# Mutational analysis of a minibinder against a RusA-like endodeoxyribonuclease

The target was the RusA-like crossover junction endodeoxyribonuclease of an uncultured Caudovirales phage.

Target sequence: MDIKLQIKPMSINSAFKGRKFRTQEYDVFIIKCLRLLPDKIEIPNKDHIKLALEFGFSSKASDIDNCVKTFIDCLVKKYKVDDRFIYELHTFKTIVKKGDEFIRFKIY

Starting binder sequence: ANLAADALVIKWRPADNPDREAQHVYRRLPDALRRDPAALEAYLRRFAREHGAAEIYGVYWGGRRILDRRIRA

Structure prediction before any mutation:
């Protein structure tokens, strides 16, 4: 199932201040992301996960690497996914207009 | 999570959209790909054909760059 969330991807570079203090931006992202995520999803094999991601960024400067972990942490939190079992991760970056940012994902 | 540990990372550009970039991470690939440069190049060229890549511009294993050049379709 391919799921699209109308949410701006969150860079890990903006997620923490100092040692372990989450920023307010990251806390807001987590709350919104968990709210937008479906209550239930189908995970065909919890011990061998393939994950496809697409990030819709409004800036060409945005980097795929920086936004993967913040989103995966939301999946782990909501669905109790063990990210050690993610064996394939396919991520795309697409440029969109400001206000149209998104995260799209599929678990197989 | 340690997604990059013992993983092949391929950074590439689709031929059909210059504003698009892609990154694929594969864990638990055969060690033969790491040890055999010809097998690695064959795998990457097959990857490029199957995904429609204009260019593979970064190839890493375990977080270290393992290919000094780009592969262009």
């Amino acid at each position: 199932m391919d799921i699209k969330l109308q949410i701006k991807p969150m860079s890990i570079n903006s997620a923490f201040k100092g040692r372990k203090f989450r920023t307010q931006e990251y806390d807001v992202f987590i709350i919104k992301c968990l709210r937008l995520l479906p209550d239930k999803i189908e995970i065909p094999n919890k011990d061998h996960i393939k994950l496809a991601l697409e990030f819709g960024f409004s800036s060409k400067a945005s980097d795929i690497d920086n936004c993967v972990k913040t989103f995966i942490d939301c999946l782990v939190k909501k669905y109790k996914v063990d990210d050690r079992f993610i064996y394939e991760l396919h991520t795309f970056k697409t440029i969109v207009k400001k206000g149209d940012e998104f995260i799209r994902f599929k678990i197989y | 999570a340690n997604l990059a540990a013992d993983a092949l990372v391929i950074k590439w550009r689709p031929a059909d959209n210059p504003d698009r970039e892609a990154q694929h991470v594969y864990r638990r690939l055969p060690d033969a790909l790491r040890r055999d440069p010809a097998a690695l190049e064959a795998y990457l060229r097959r990857f490029a054909r199957e995904h429609g890549a204009a260019e593979i511009y970064g190839v890493y294993w375990g977080g270290r760059r393992i290919l000094d050049r780009r592969i262009r379709a």

All structures were computed, so every effect on binding is a prediction rather than a measurement.

## 1. Glu21Val + Arg27Phe

In the starting binder, the first template, loop residue Glu21 paired its backbone with target Lys93. Arg27, on binder strand 2, paired with target Tyr87 and also hydrogen-bonded to the target backbone at Arg84. When Glu21Val + Arg27Phe was compared with the template, its predicted binding was worse. Both pairings survived, but phenylalanine could not supply the bond to Arg84, which may explain the decline.

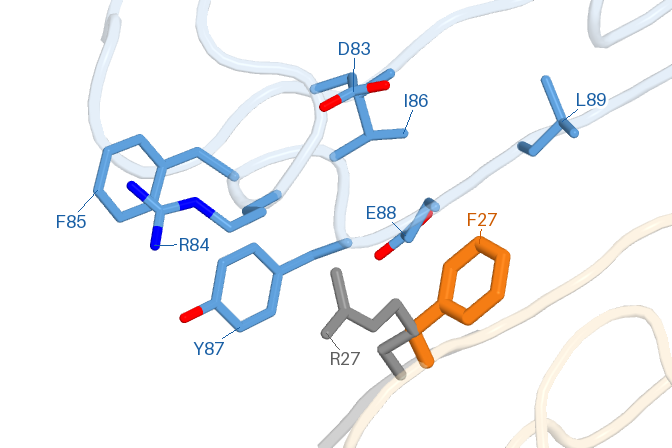
Arg27Phe beside target residues Asp83 to Leu89, with the old side chain gray, the new one orange and the target blue. The close-ups each come from a single predicted structure, whose polar contacts are dashed; the text counts only contacts that most of the models share.

## 2. Ala1Tyr + His24Gln

The binder's N-terminal Ala1 rested against target Asp83, and His24, on strand 2, against target His90. The predicted affinity of Ala1Tyr + His24Gln fell below the template's. Both contacts persisted and Gln24 added a hydrogen bond to His90, but binder Gln23 left target Ile64, suggesting a less snug strand.

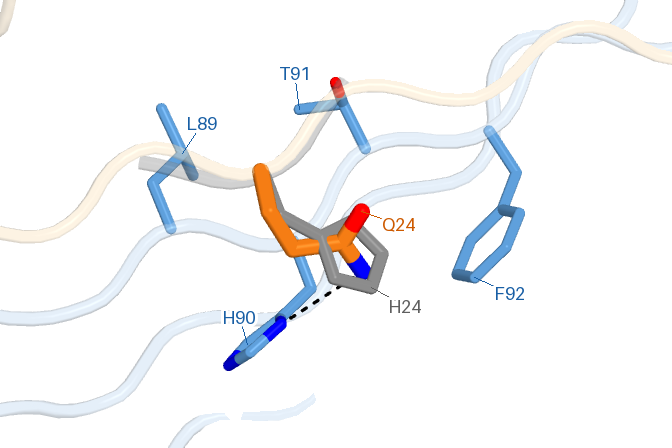
His24Gln with target residues Leu89 to Phe92.

## 3. Lys11Met + Tyr26Trp

Lys11, on binder strand 1, formed a salt bridge with target Asp65, while Tyr26, on strand 2, lay against target Glu88. In the model, Lys11Met + Tyr26Trp made the binder adhere far less well. No reliable complex emerged. Methionine cannot form the salt bridge, and tryptophan may have been too bulky.

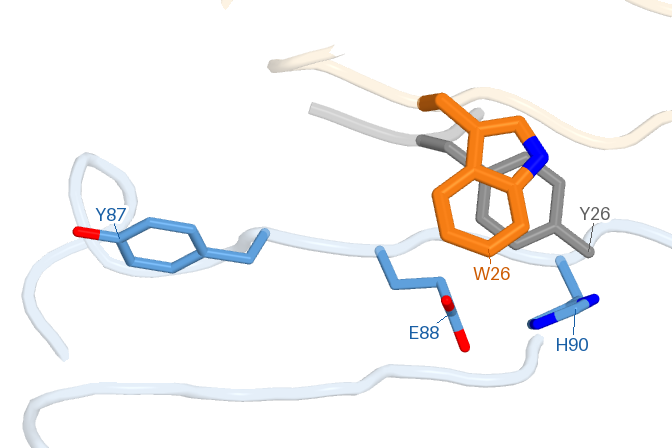
Tyr26Trp near target Tyr87, Glu88 and His90.

## 4. His24Ile + Ala54Val

Binder His24 touched target His90, whereas Ala54, on strand 3, had no consistent partner on the target. Judged against the template, His24Ile + Ala54Val conferred greatly diminished predicted binding. The binder could not be placed with confidence. Loss of the histidine ring or disturbed packing within the binder could have been responsible.

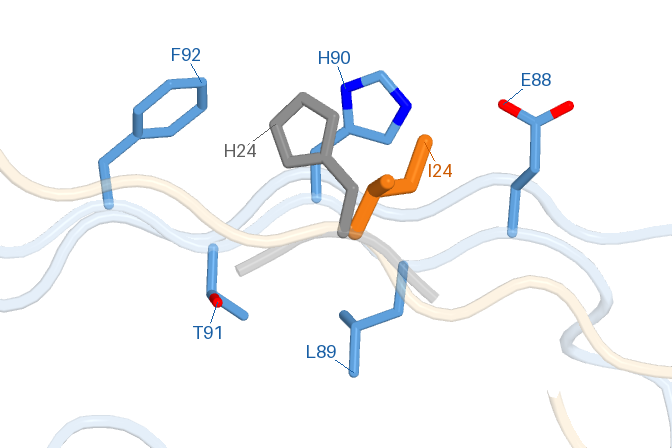
His24Ile alongside target residues Glu88 to Phe92.

## 5. Glu21Gln + Arg27Asp

Binder Glu21 adjoined target Lys93, and binder Arg27 engaged target Arg84 and Tyr87. Modelling of Glu21Gln + Arg27Asp indicated severely impaired binding, with no dependable bound arrangement. The aspartate was the likelier cause, since a short, negative side chain cannot replace arginine as a donor to backbone carbonyls.

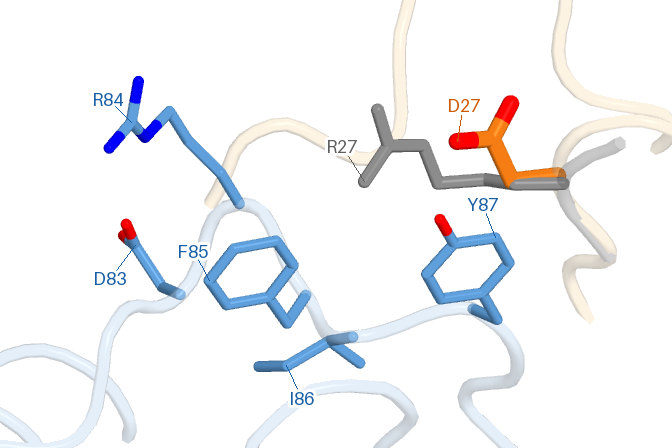
Arg27Asp facing target residues Asp83 to Tyr87.

## 6. Trp12Leu + Arg20Ile + Arg27His

Binder Trp12, on strand 1, and loop residue Arg20 both leaned on target Phe92. Arg20 also formed a salt bridge with target Glu54, and Arg27 bonded to target Arg84. Assessed against the template, the triple variant was predicted to bind far worse.

Leu12 made no lasting contact, Ile20 only grazed target Lys93 and Thr94, and His27 held only target Tyr87. Binder His24 gained contacts with target His90 and Phe92, but Gln23 left target Ile64. Loss of arginine's reach at position 27 probably contributed.

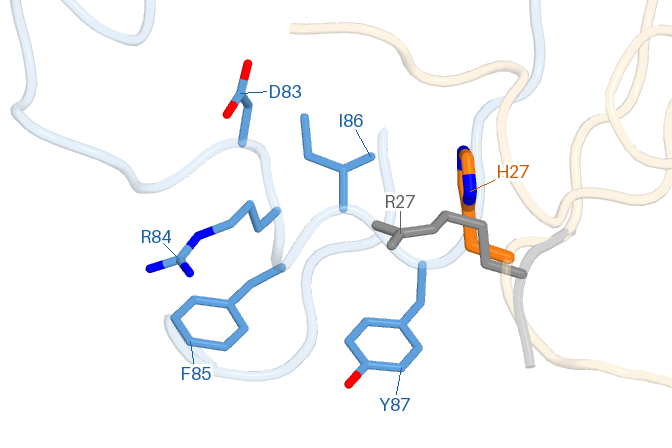
Arg27His next to target residues Asp83 to Tyr87.

## 7. Ala1Val + Trp12Ile

Binder Ala1 touched only target Asp83, and binder Trp12 only target Phe92. With Ala1Val + Trp12Ile, predicted affinity improved, and this variant became the template.

Val1 nestled against target Asp83 and Arg84 and formed a backbone hydrogen bond to Asp83. Ile12 had no stable target contact, and binder Arg20 released target Glu54 and Phe92. Binder His24 now touched Phe92 and hydrogen-bonded to target His90. A better anchored terminus or a more closely seated strand could account for the gain, although neither mutation was tested alone.

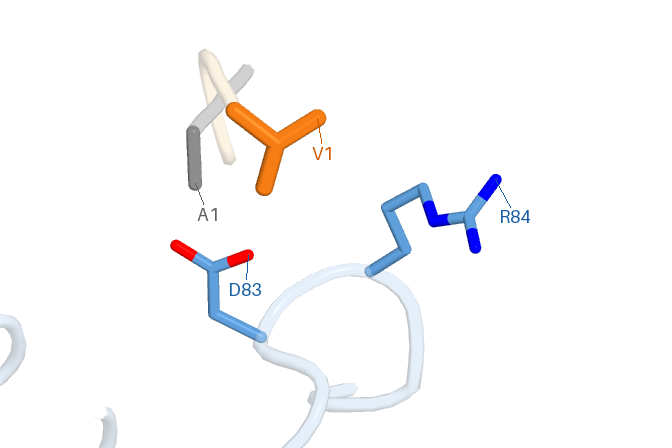
Ala1Val with target Asp83 and Arg84.

## 8. Tyr26Phe + Arg27Val

In the new template, Tyr26 lay against target Glu88 and His90, and Arg27 bonded to the target backbone at both Arg84 and Ile86. Tyr26Phe + Arg27Val greatly loosened the binder's modelled hold, leaving its placement uncertain. Both side chains lost their hydrogen-bonding groups, which plausibly mattered on this polar surface.

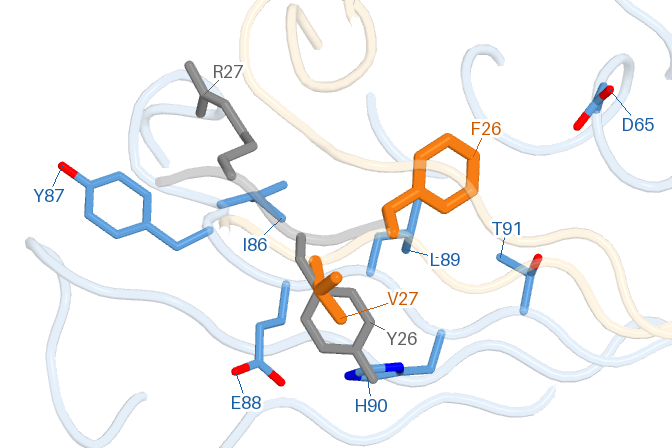
Tyr26Phe + Arg27Val laid onto the template's pose, with target Asp65 and Ile86 to Thr91.

## 9. Leu3Ile + Arg20Asp + Glu21Arg

Among these binder loop residues, Leu3 contacted target Ile86, Arg20 brushed target Lys93, and Glu21 paired with the Lys93 backbone. Relative to the template, the three mutations conferred weaker predicted binding.

Ile3 disengaged, Asp20 skimmed target Lys93 to Ile95, and Arg21 kept the pairing. Binder Val1, Val25 and Arg27 each lost an interaction, with target Asp83, Leu89 and Ile86 respectively. These scattered losses pointed to no single cause.

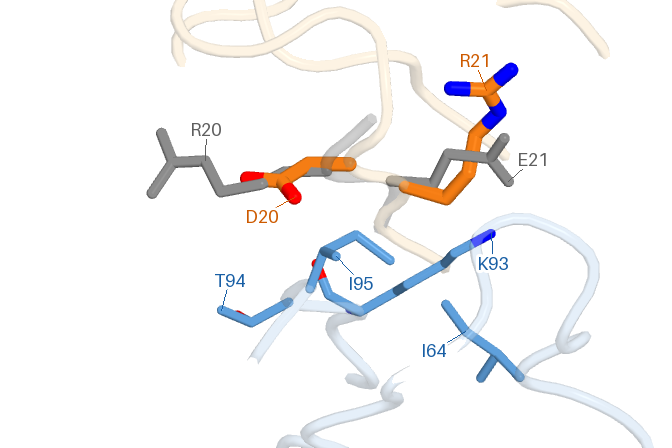
Arg20Asp + Glu21Arg near target Ile64 and Lys93 to Ile95.

## 10. Arg27Tyr + Arg28Phe

Binder Arg27 and the following loop residue, Arg28, both lay against target Tyr87, with Arg27 also bonding to the target backbone. The calculation for Arg27Tyr + Arg28Phe indicated greatly impaired binding. Tyr27 touched target Ile86 and Tyr87 without any of the former hydrogen bonds, and Phe28 found no steady partner. Binder Arg20 regained its salt bridge with target Glu54, but this apparently could not compensate for the loosened strand end.

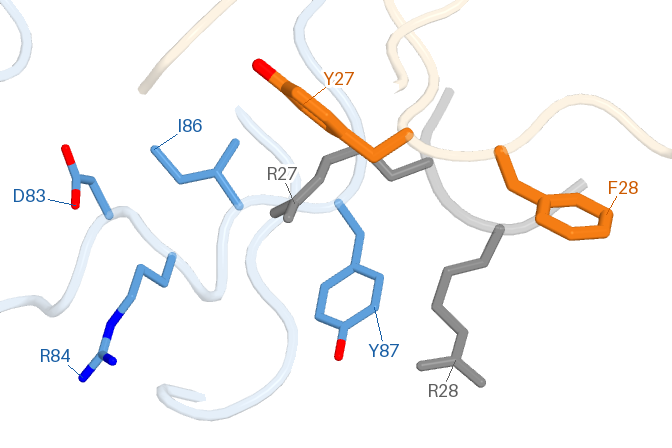
Arg27Tyr + Arg28Phe with target Asp83, Arg84, Ile86 and Tyr87.

## 11. Glu21Gly + Tyr26Arg + Arg27Lys

Binder Glu21 and Arg27 paired with target Lys93 and Tyr87, while Tyr26 covered target Glu88 and His90. Compared with the template, the variant's computed binding was far worse.

Arg26 now paired with target Leu89, formerly the partner of binder Val25, and Lys27 formed a salt bridge with Glu88. Gly21 scarcely reached Lys93, and binder Asp19 lost its salt bridge with target Lys60. The strand appeared to have slipped out of register.

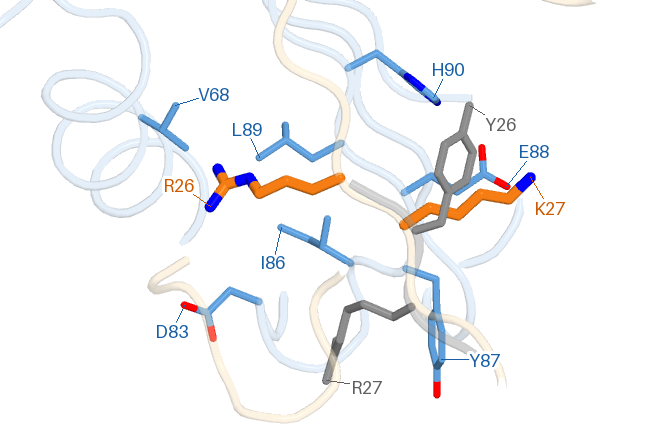
Tyr26Arg + Arg27Lys beside target Val68, Asp83 and Ile86 to His90.

## 12. Asp19Tyr + Val25Trp + Tyr26His

Binder loop residue Asp19 formed the salt bridge with target Lys60. On strand 2, Val25 paired with target Leu89, and Tyr26 touched target Glu88 and His90. The variant's expected affinity dropped far below the template's, and no trustworthy complex was obtained. The lost charge, crowding by tryptophan and the smaller ring at position 26 were all possible causes.

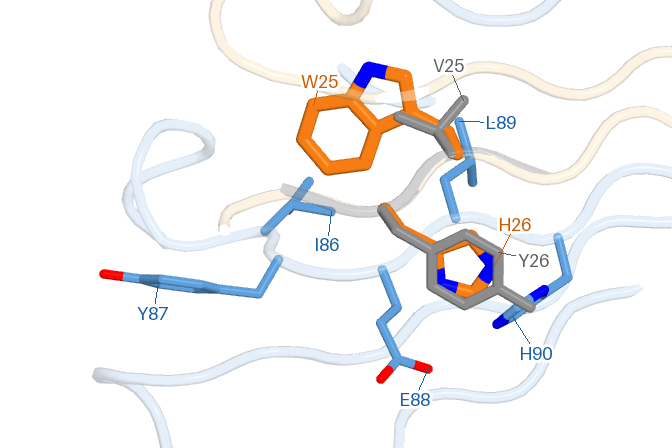
Val25Trp + Tyr26His along target residues Ile86 to His90.

## 13. Leu3Gln + Glu21Lys + Gln23Met

Binder Leu3 touched target Ile86, and Glu21 paired with target Lys93. Gln23, on strand 2, paired with target Thr91 while its side chain met the target helix, touching Ile64 and hydrogen-bonding to Asp65. In the model, these mutations made the binder adhere more tightly, and all three were carried into the template.

Met23 kept the backbone pairing and fitted against Ile64, Asp65 and Thr91. Lys21 also stayed paired. Gln3 made no regular contact, and binder Val1 shifted from target Asp83 and Arg84 onto Ile86. Methionine's flexible, nonpolar chain may have filled the space between helix and strand better, though its contribution was not isolated.

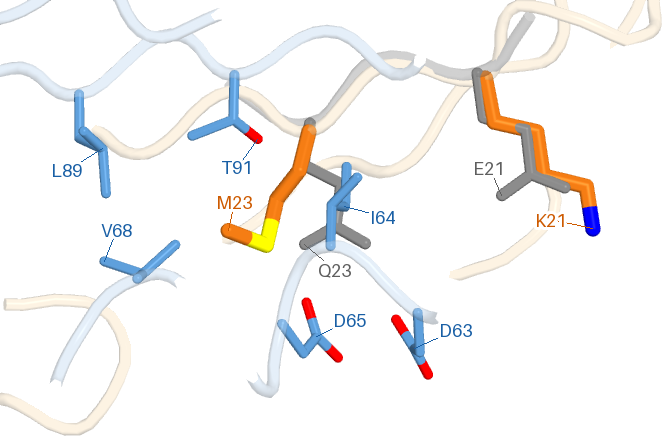
Glu21Lys + Gln23Met with target Asp63 to Asp65, Val68, Leu89 and Thr91.

## 14. Lys11Tyr + Met23Tyr + Tyr26Trp

Binder Lys11 and Met23 converged on target Asp65, and Tyr26 rested on target Glu88 and His90. Against the updated template, the three aromatic replacements conferred much weaker predicted binding. No bound geometry was well supported. Larger rings may have obstructed strand pairing, compounding the loss of the lysine's salt bridge.

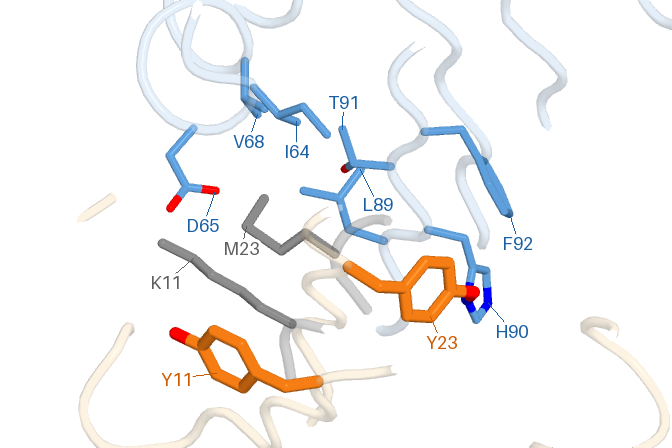
Lys11Tyr + Met23Tyr near target Ile64, Asp65, Val68 and Leu89 to Phe92.

## 15. Lys11Arg + Met23Tyr + Arg28Leu

Binder Lys11 paired its charge with target Asp65, Met23 touched target Ile64, Asp65 and Thr91, and Arg28 lay on target Tyr87. Modelling indicated severely impaired binding for this variant, again without a reliable complex. Because arginine preserved the charge at position 11, suspicion fell on the recurring Tyr23, although the other mutations could not be excluded.

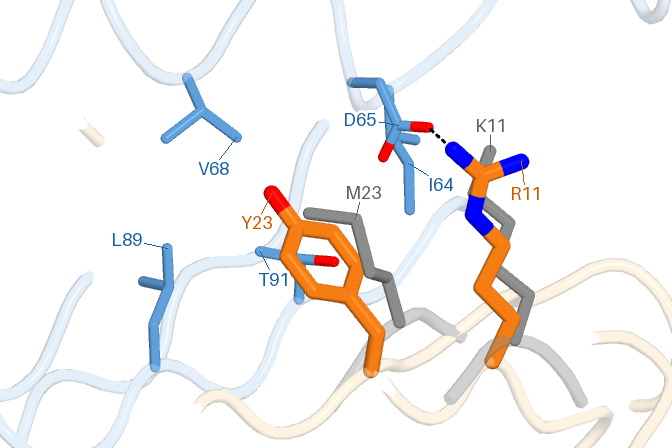
Lys11Arg + Met23Tyr with target Ile64, Asp65, Val68, Leu89 and Thr91.

## 16. Asn2Val + Lys11Tyr + Val25Arg

Asn2, in the binder's terminal loop, grazed target Asp65, the salt-bridge partner of Lys11, while Val25 sat against target Leu89. Set beside the template, the variant was predicted to bind worse.

Val2 brushed target Asp83, Tyr11 hydrogen-bonded to Asp65, and Arg25 retained the Leu89 contacts. Binder Val1, Met23 and Arg28 lost contact with target Ile86, Asp65 and Tyr87 respectively. A neutral hydrogen bond may have been a poor substitute for the salt bridge, and arginine a poor neighbour for leucine.

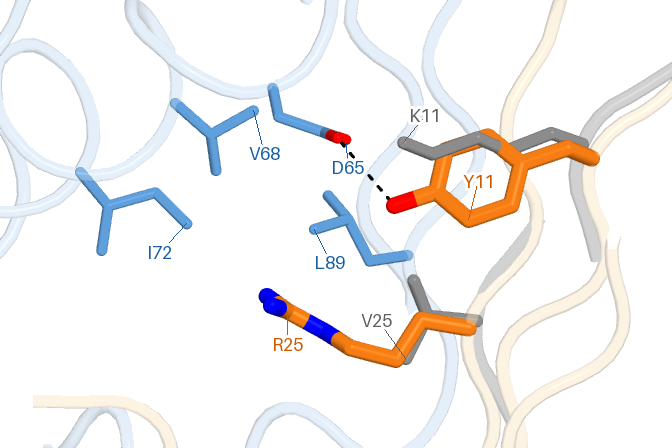
Lys11Tyr + Val25Arg facing target Asp65, Val68, Ile72 and Leu89.

## 17. Val1Met + Val25Leu

Binder Val1 touched target Ile86 and Leu89, sharing the latter with binder Val25. Predicted affinity was essentially retained with Val1Met + Val25Leu, and the template was kept. Met1 exchanged Ile86 for target Ile72, Leu25 preserved the Leu89 contacts, and binder Arg27 lost its bond to Ile86. This hydrophobic patch seemed to accommodate longer nonpolar chains without net benefit.

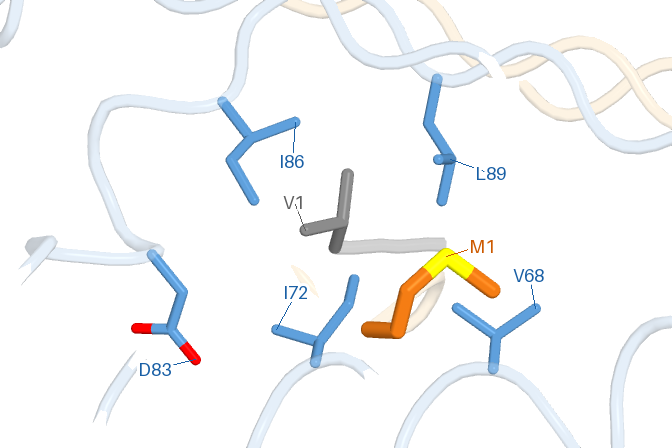
Val1Met among target Val68, Ile72, Asp83, Ile86 and Leu89.

## 18. Val25Pro + Tyr26Phe

Binder Val25 hydrogen-bonded through its backbone to target Leu89, and Tyr26 adjoined target Glu88 and His90. Val25Pro + Tyr26Phe greatly weakened the binder's modelled grip, and its position could not be established. Proline lacks an amide hydrogen and probably interrupted strand pairing, although removal of the tyrosine hydroxyl may also have mattered.

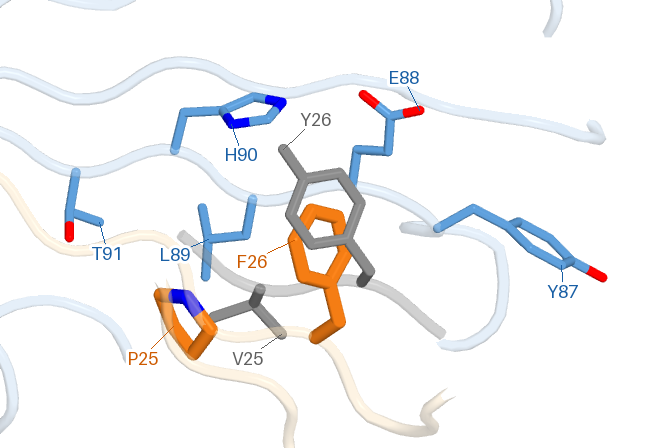
Val25Pro + Tyr26Phe alongside target residues Tyr87 to Thr91.

## The final design and the target's preferences

The best design was variant 13, which carried Ala1Val + Leu3Gln + Trp12Ile + Glu21Lys + Gln23Met. It was predicted to bind far better than the starting design, and its interface was modelled with confidence.

Final binder sequence: VNQAADALVIKIRPADNPDRKAMHVYRRLPDALRRDPAALEAYLRRFAREHGAAEIYGVYWGGRRILDRRIRA

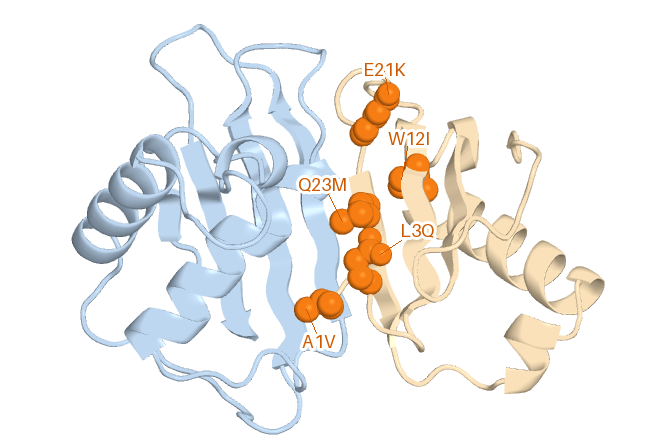
The final complex, with the target pale blue, the binder pale orange and the side chains that differ from the start as orange spheres.

The predictions favored a binder that pairs with the target's strand, with backbone bonds from binder positions 21, 23, 25 and 27 to target Lys93, Thr91, Leu89 and Tyr87. Side-chain preferences were less certain, because mutations always came in groups. The models favored flexible, nonpolar methionine at position 23 beside target Ile64, and aliphatic residues at positions 1 and 25 around target Leu89. They also favored keeping binder His24 against target His90 and Phe92, Tyr26 against target Glu88 and His90, and Arg27 as a long hydrogen-bond donor to the target loop. Binder Lys11 and Asp19 supplied complementary charges for target Asp65 and Lys60, whereas direct contacts from positions 3, 12 and 20 appeared dispensable.

The predictions argued against proline in the paired strand, bulky aromatics at positions 23 and 25, and removal of either salt bridge. Every variant that replaced binder Lys11, His24, Tyr26 or Arg27 was predicted to bind less well, even when the replacement was chemically similar.